# Nanobody variants against bacterial translation initiation factor IF-1

Target, IF-1: MVKEKNDAIELIGRVMKCLPNTKFLVEIRDTNKPEEKFTVECYLSGKMRVHYIKIIVGDVVTVEMSPYDLSKGRIIYRHNKNLEEVLKEREQGTQEQK

Starting nanobody, numbered sequentially along the chain: DVQLVESGGGLVQPGGSLRLSCAASGRTFSDYDMGWFRQAPGKAREFVVAINPRGITSDAVSLEGRFTISRDNAKNTVYLQINSLRPEDTAVYYCASQGNNKRVTFSWESRMAYWGQGTLVTVSS

Co-folded model of the target and the binder:
Amino acid sequence: MVKEKNDAIELIGRVMKCLPNTKFLVEIRDTNKPEEKFTVECYLSGKMRVHYIKIIVGDVVTVEMSPYDLSKGRIIYRHNKNLEEVLKEREQGTQEQK
Amino acid sequence: DVQLVESGGGLVQPGGSLRLSCAASGRTFSDYDMGWFRQAPGKAREFVVAINPRGITSDAVSLEGRFTISRDNAKNTVYLQINSLRPEDTAVYYCASQGNNKRVTFSWESRMAYWGQGTLVTVSS
């Protein structure tokens, strides 16, 4: 059942720094401009906090962001694969527009 | 009306440092992404570095941290510190400010609606 309307976008990034108060700097690499870094401050989803998911520097994560506020994100998943593998798996789900 | 005016460009020697300034006016500047871009002769304009409203910075992968953005909200001014200058850094440098976009854009350039006229940096070899 869809519990909430979600305009959010999901992007793949790498954790670059752990910050106080369970925040993280995440470098987003799942874009059509790989030569540009896009770094965002992120917090963990409630589900990940309840399950005590540990995030460390270098982890590859999925970040949920509002299309209307690109200054913050919510980490919703920690991948067990390297960045290249995760990006390849997402390629058909993230299609460029003209 | 949003206006952006760059200053601080000039002729510098390789290995030197330079600080560019961008005076912004016409709105509350701290609520928006601000960025620096550059365009070398015969090349496309490229992203250099940006800062978001939370103070988080992003740079181009190829520039390896030689370019640092900062801002002073009290002066409505954004700065670009360029260190270890090389001849390939010769370009016109542009300050830019985010528009009021309702949709996500993934490139830094696509998010920018307001642009300064540019300031020329020449690094003599």

Every structure here was computed, and every binding outcome was inferred from those models rather than measured.

## N to E at position 52, R to T at position 54

This variant was predicted to bind far more loosely than the starting design, which remained the reference. In the binder's CDR2, R54 had formed a salt bridge with target E41 and rested on target S71, while N52 only grazed the surface. The variant could not be placed reliably, but losing a positive charge and adding a negative one near that glutamate may have hurt.

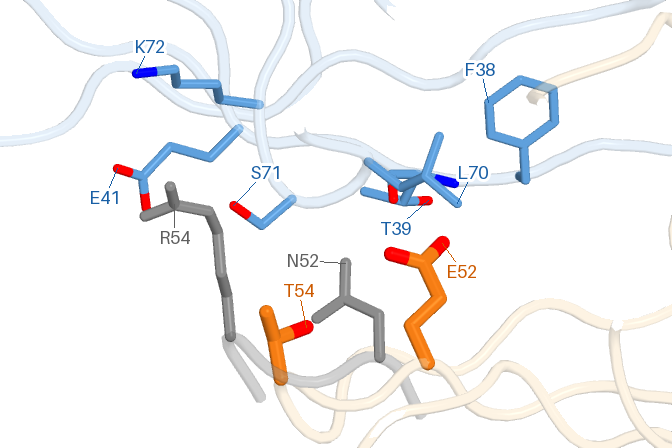
The substitutions at 52 and 54 near target E41, S71 and K72, with old side chains gray, new ones orange and target residues blue. In every panel, a dashed line is a polar contact in that particular model; a bond that most other predictions lack is treated as absent in the text.

## R to Q at position 54, S to L at position 107

These substitutions made predicted binding much worse and left the pose uncertain. Glutamine could hydrogen-bond but offered target E41 no charge. In CDR3, leucine added bulk where the small S107 had met target K33.

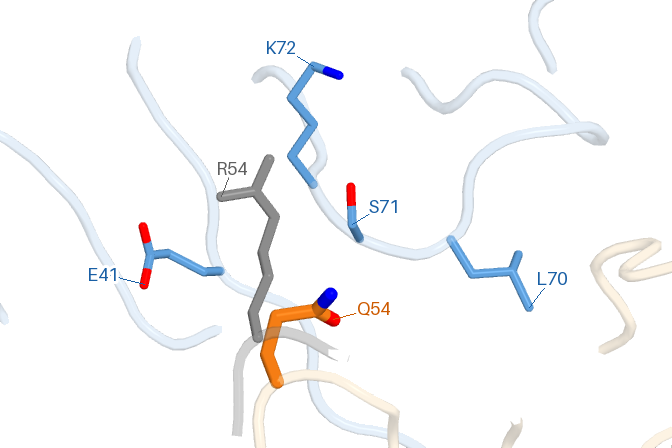
R to Q at position 54, near target E41, S71 and K72.

## S to D at position 58, D to N at position 59, K to G at position 102

After these substitutions, the modelled hold was far looser, with no dependable pose. The binder's S58 had hydrogen-bonded to the backbone of target T39, and D59 had held target K37 by backbone and salt bridge. Moving the charge along CDR2 may have disturbed this pairing. K102 had made little contact.

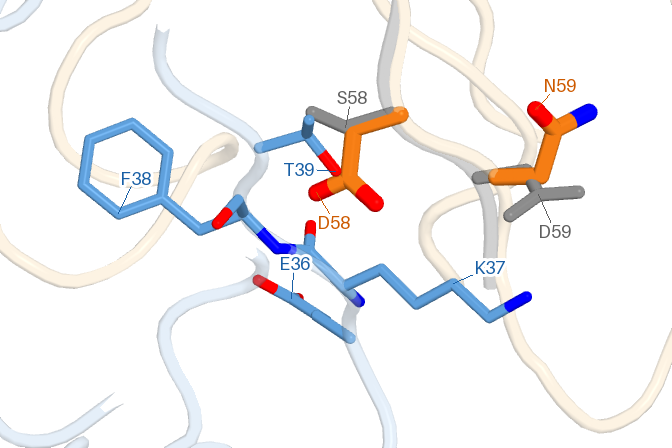
The substitutions at 58 and 59, overlaid on the earlier pose near target K37 and T39.

## R to L at position 54, R to L at position 111

With both leucines, predicted binding held steady, and the reference stayed. L54 lost the salt bridge and only brushed target L19, L25 and E41, while L111 let go of target F38. The binder's R103 now lay against F38, and S58 and K102 gained contacts, perhaps compensating. Neither arginine therefore appeared indispensable.

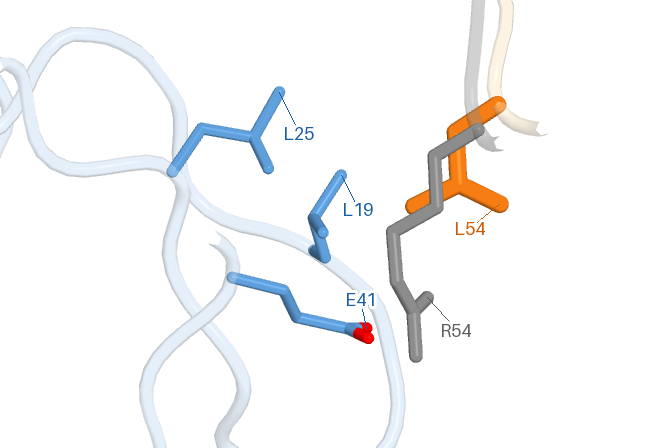
R to L at position 54 near target L19, L25 and E41, with the old binder overlaid on the new pose.

## R to W at position 54, V to N at position 104

This pair was predicted to bind far more loosely, and no clear complex emerged. Tryptophan put a large ring at a polar site. Asparagine replaced a valine that had nestled against target P67 and L70, nonpolar neighbours unlikely to satisfy an amide.

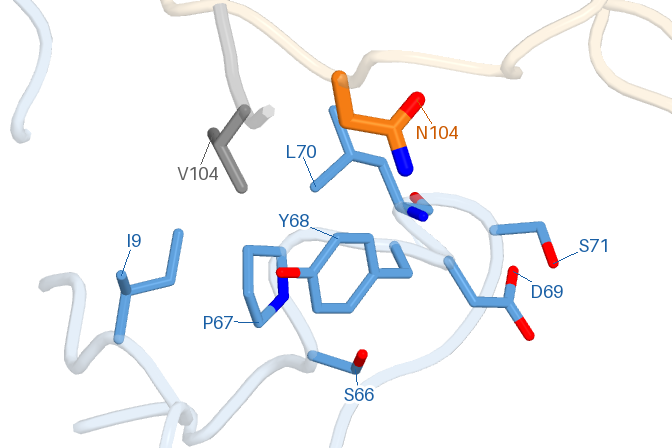
V to N at position 104, overlaid on the earlier pose near target P67 and L70.

## S to G at position 58, D to Y at position 59, R to K at position 103

These substitutions made computed binding much worse, without a settled pose. Glycine lacked the hydroxyl to bond with target T39, and tyrosine replaced the charged partner of target K37 with a bulky ring. The change at 103, which had only skimmed target P67, was conservative.

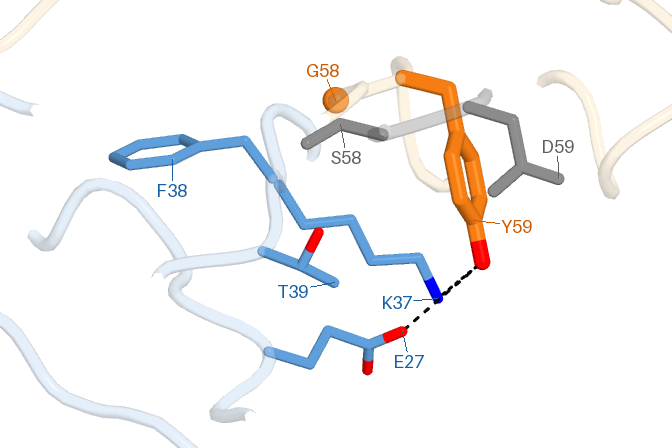
The substitutions at 58 and 59, near target K37 and T39.

## I to L at position 56, F to L at position 106

After these substitutions, the predicted grip was far weaker and the placement unreliable. The binder's I56 had sat against target L25 and T39, and F106 against target I9, L11 and T31. Both sites stayed hydrophobic, so shape or size may have mattered.

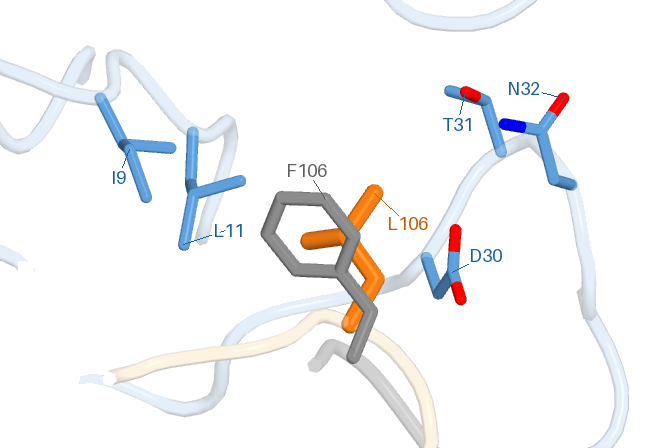
F to L at position 106, near target I9, L11 and T31.

## R to T at position 103, V to L at position 104

With this pair, predicted binding held steady, so it was not carried forward. L104 kept valine's contacts with target P67 and L70 and also reached target I9, while T103 lost a marginal contact. The patch seemed to accept a larger nonpolar side chain.

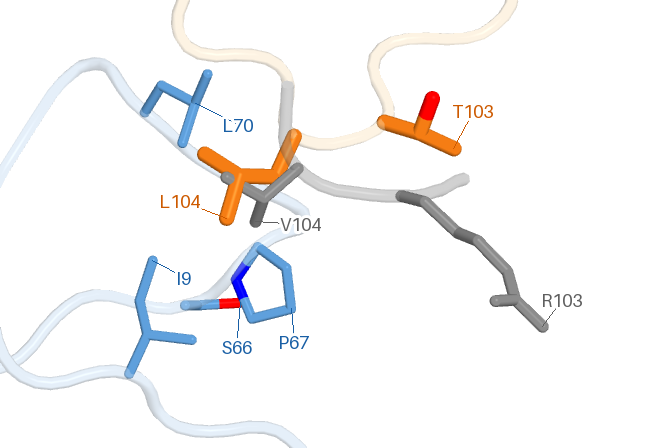
The substitutions at 103 and 104, near target I9, P67 and L70.

## I to D at position 56, D to Y at position 59

This variant was expected to bind far more loosely and had no trustworthy pose. Aspartate put a charge where isoleucine had covered target L25, plausibly a costly burial. Tyrosine again removed the salt bridge to target K37.

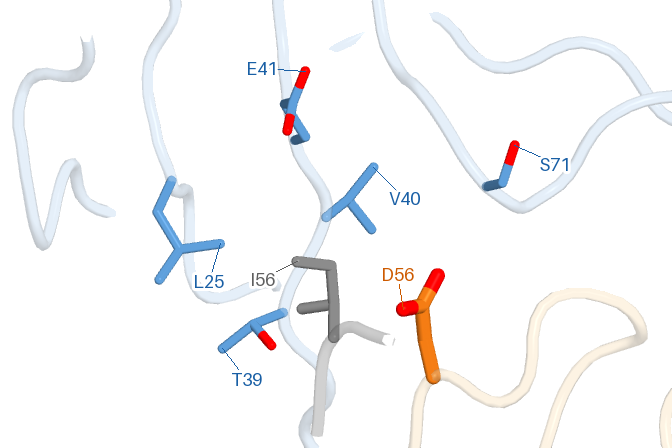
I to D at position 56, near target L25, T39 and E41.

## R to S at position 54, R to E at position 111

These substitutions made modelled binding much worse, leaving the complex ill defined. Serine could not replace the salt bridge to target E41, and glutamate reversed the charge beside target F38. Since leucines had been tolerated at both sites, losing the arginines was not a sufficient explanation.

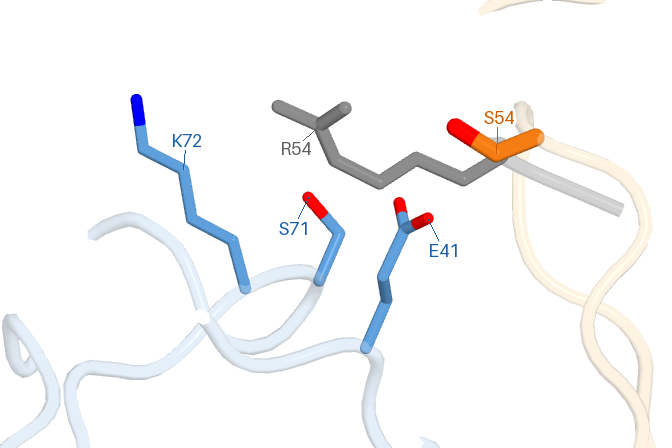
R to S at position 54, overlaid on the earlier pose near target E41, S71 and K72.

## R to Y at position 54, S to G at position 107

After this pair, the predicted hold was far looser, with no convincing placement. Tyrosine brought an uncharged ring to target E41. Glycine removed the side chain that met target K33 and may have loosened CDR3.

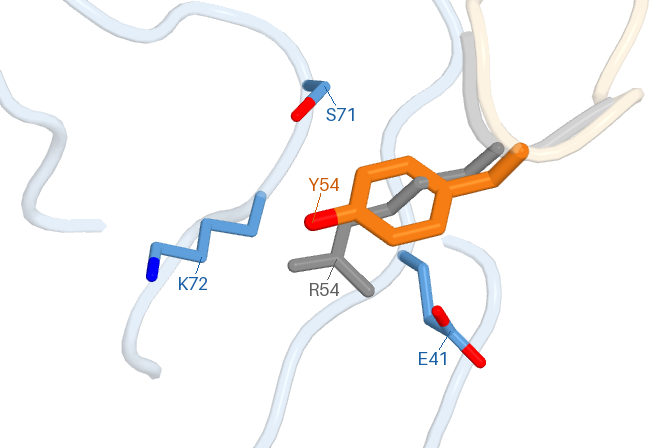
R to Y at position 54, overlaid on the earlier pose near target E41, S71 and K72.

## R to L at position 103, F to H at position 106

With these substitutions, predicted binding weakened sharply and the pose became doubtful. Position 103 had already tolerated threonine, so suspicion fell on H106, more polar than the phenylalanine that had covered target I9 and L11.

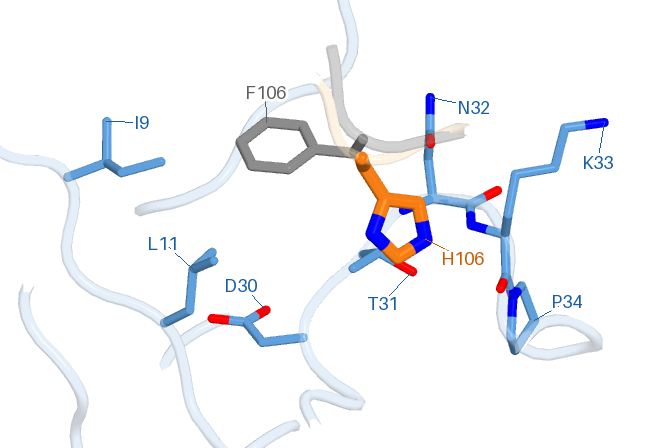
F to H at position 106, overlaid on the earlier pose near target I9, L11 and T31.

## I to L at position 56, S to R at position 107, R to N at position 111

This variant was computed to bind far more loosely and could not be positioned with confidence. L56 altered the branching against target L25, R107 risked repelling target K33, and N111 offered target F38 a shorter side chain. Their effects could not be separated.

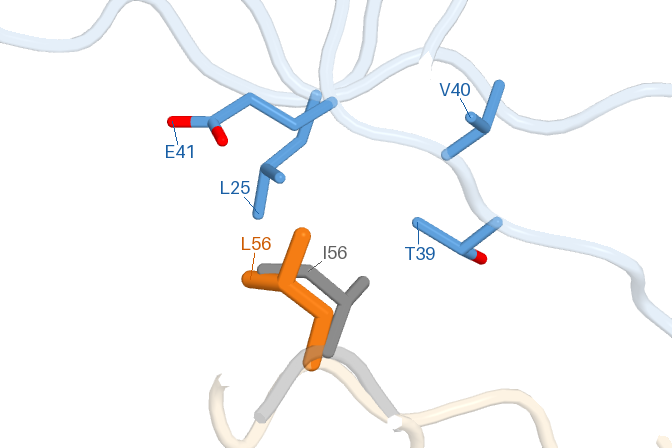
I to L at position 56, overlaid on the earlier pose near target L25 and T39.

## D to F at position 33, R to K at position 111

These substitutions made predicted binding better, and the variant became the reference. In CDR1, D33 had made no lasting contact, whereas F33 settled against target F38 and L70, a natural setting for an aromatic ring. K111 left F38 and only brushed L70, and the binder's N52 and P53 gained contact with target S71. The new hydrophobic contact was the likelier cause, though it was not tested alone.

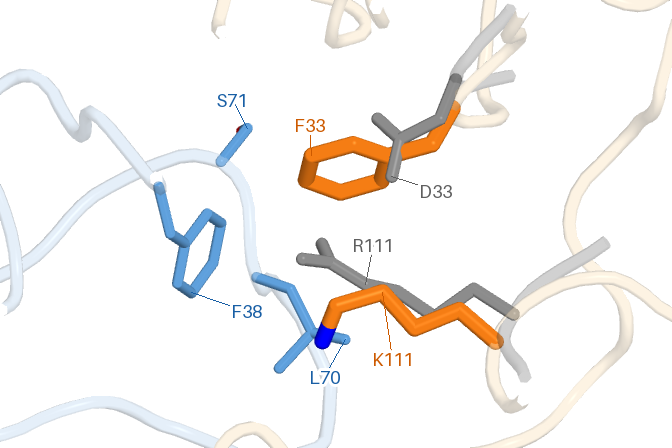
The substitutions at 33 and 111, near target F38, L70 and S71.

## F to W at position 33, V to P at position 104

After this pair, the modelled hold was far looser than the new reference's, with no reliable pose, so F33 stayed. Tryptophan may have been too large for the space by target F38 and L70. Proline also constrained CDR3 where V104 had been touching target I9.

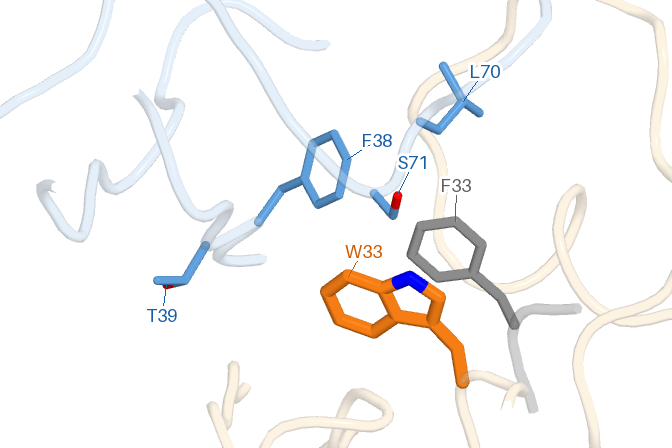
F to W at position 33, near target F38 and L70.

## K to G at position 102, V to P at position 104

With these substitutions, predicted binding improved, and both joined the reference. P104 traded target I9 for a hydrophobic cluster of target L11, F38, M65 and L70. G102 gave up contact with target Y68, which the binder's N101 took over, and T105 formed a backbone hydrogen bond with target N32.

Flexible glycine may have let the loop seat the rigid proline. The previous variant's loss thus pointed to W33, or to proline needing G102.

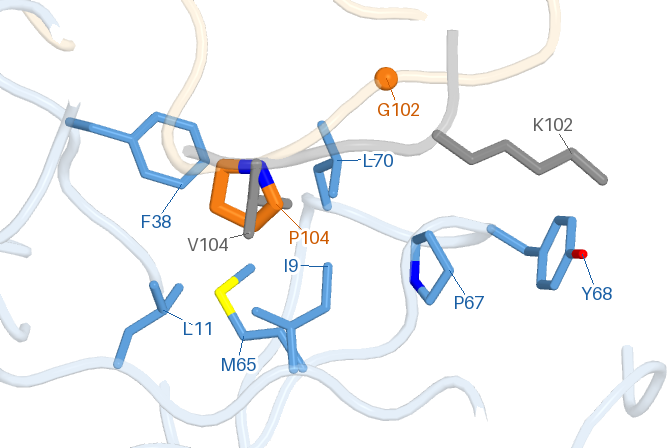
The substitutions at 102 and 104, near target L11, F38, M65, Y68 and L70.

## S to T at position 58, F to L at position 106

This pair was predicted to bind far more loosely, with an uncertain pose. By now F106 only grazed target N32, and threonine kept a hydroxyl for target T39, so the contacts did not explain the loss. Crowding at 58 or an altered CDR3 shape was possible.

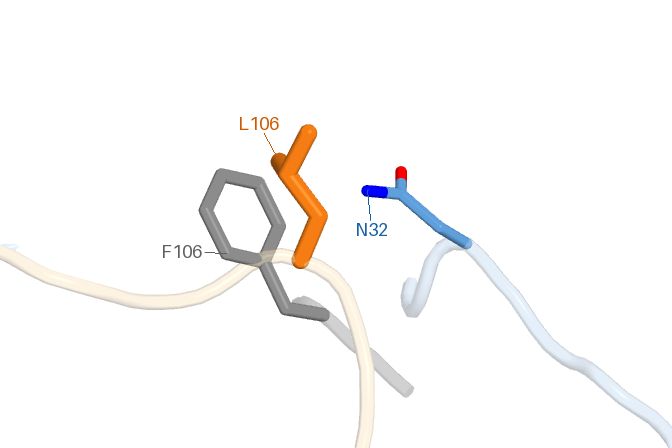
F to L at position 106, overlaid on the earlier pose near target N32.

## D to S at position 59, N to P at position 100, K to R at position 111

These substitutions made computed binding better and were carried forward. S59 lost the salt bridge to target K37 but kept the backbone bond. Unlike N100, which had no stable contact, P100 bonded through its backbone to target L70, and G102 did likewise with target P67. The restored R111 moved from L70 back to target F38. Proline may have fixed a useful loop shape, though no substitution was isolated.

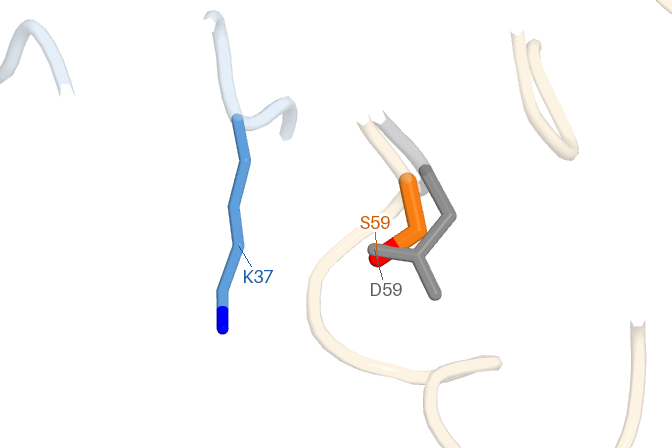
D to S at position 59, beside target K37.

## D to T at position 31, N to G at position 101, R to H at position 103

After these substitutions, the predicted hold was about as tight as before, and the reference stayed. Position 31 made no steady contact either way. H103 lay against target I9 as arginine had, while G101 exchanged firm contact with target Y68 for glancing ones along that loop.

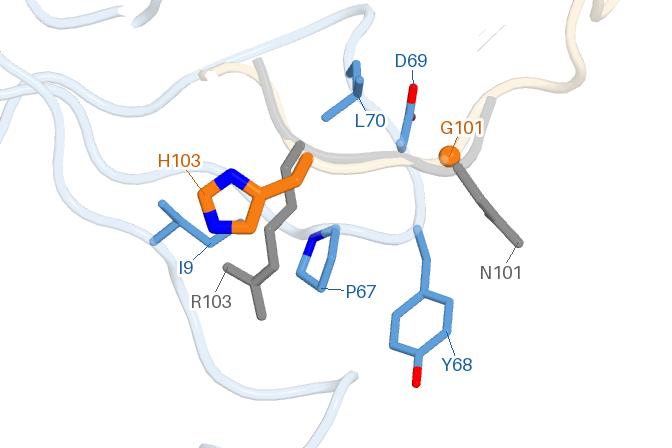
The substitutions at 101 and 103, near target I9 and Y68.

## The best design and what IF-1 wants from a binder

The best design was the last reference, predicted to bind far better than the start, with a confidently modelled interface. It differed from the start by F33, S59, P100, G102 and P104.

Final sequence: DVQLVESGGGLVQPGGSLRLSCAASGRTFSDYFMGWFRQAPGKAREFVVAINPRGITSSAVSLEGRFTISRDNAKNTVYLQINSLRPEDTAVYYCASQGPNGRPTFSWESRMAYWGQGTLVTVSS

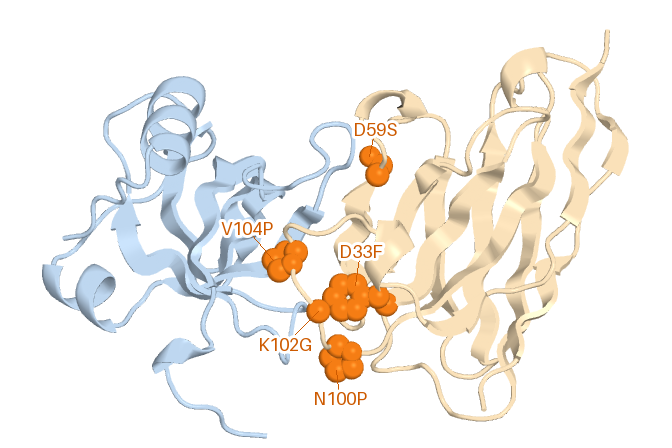
The final complex, with the target pale blue, the binder pale orange and side chains that differ from the start as orange spheres.

The predictions favored nonpolar cover for target F38, L70, L11 and M65, supplied by the binder's F33 and P104, with W108 and R111 also on F38. They favored a CDR3 that bonded to the target's backbone through P100, G102 and T105.

Along target E35 to T39, they favored backbone pairing through S59 and V61 and a small hydroxyl side chain at 58, with I56 covering target L25. Position 59 needed no charge, and in the final model the binder's E64 supplied a salt bridge to target K37. R54 suited target E41, though leucine was tolerated alongside L111. Positions 31, 101 and 103 appeared more forgiving.

The predictions disfavored variants carrying tryptophan at 33, polar or aromatic replacements at 54, asparagine at 104, tyrosine at 59, or any tested change at 56, 58, 106 or 107. Each came with other substitutions, so these remained cautions about combinations.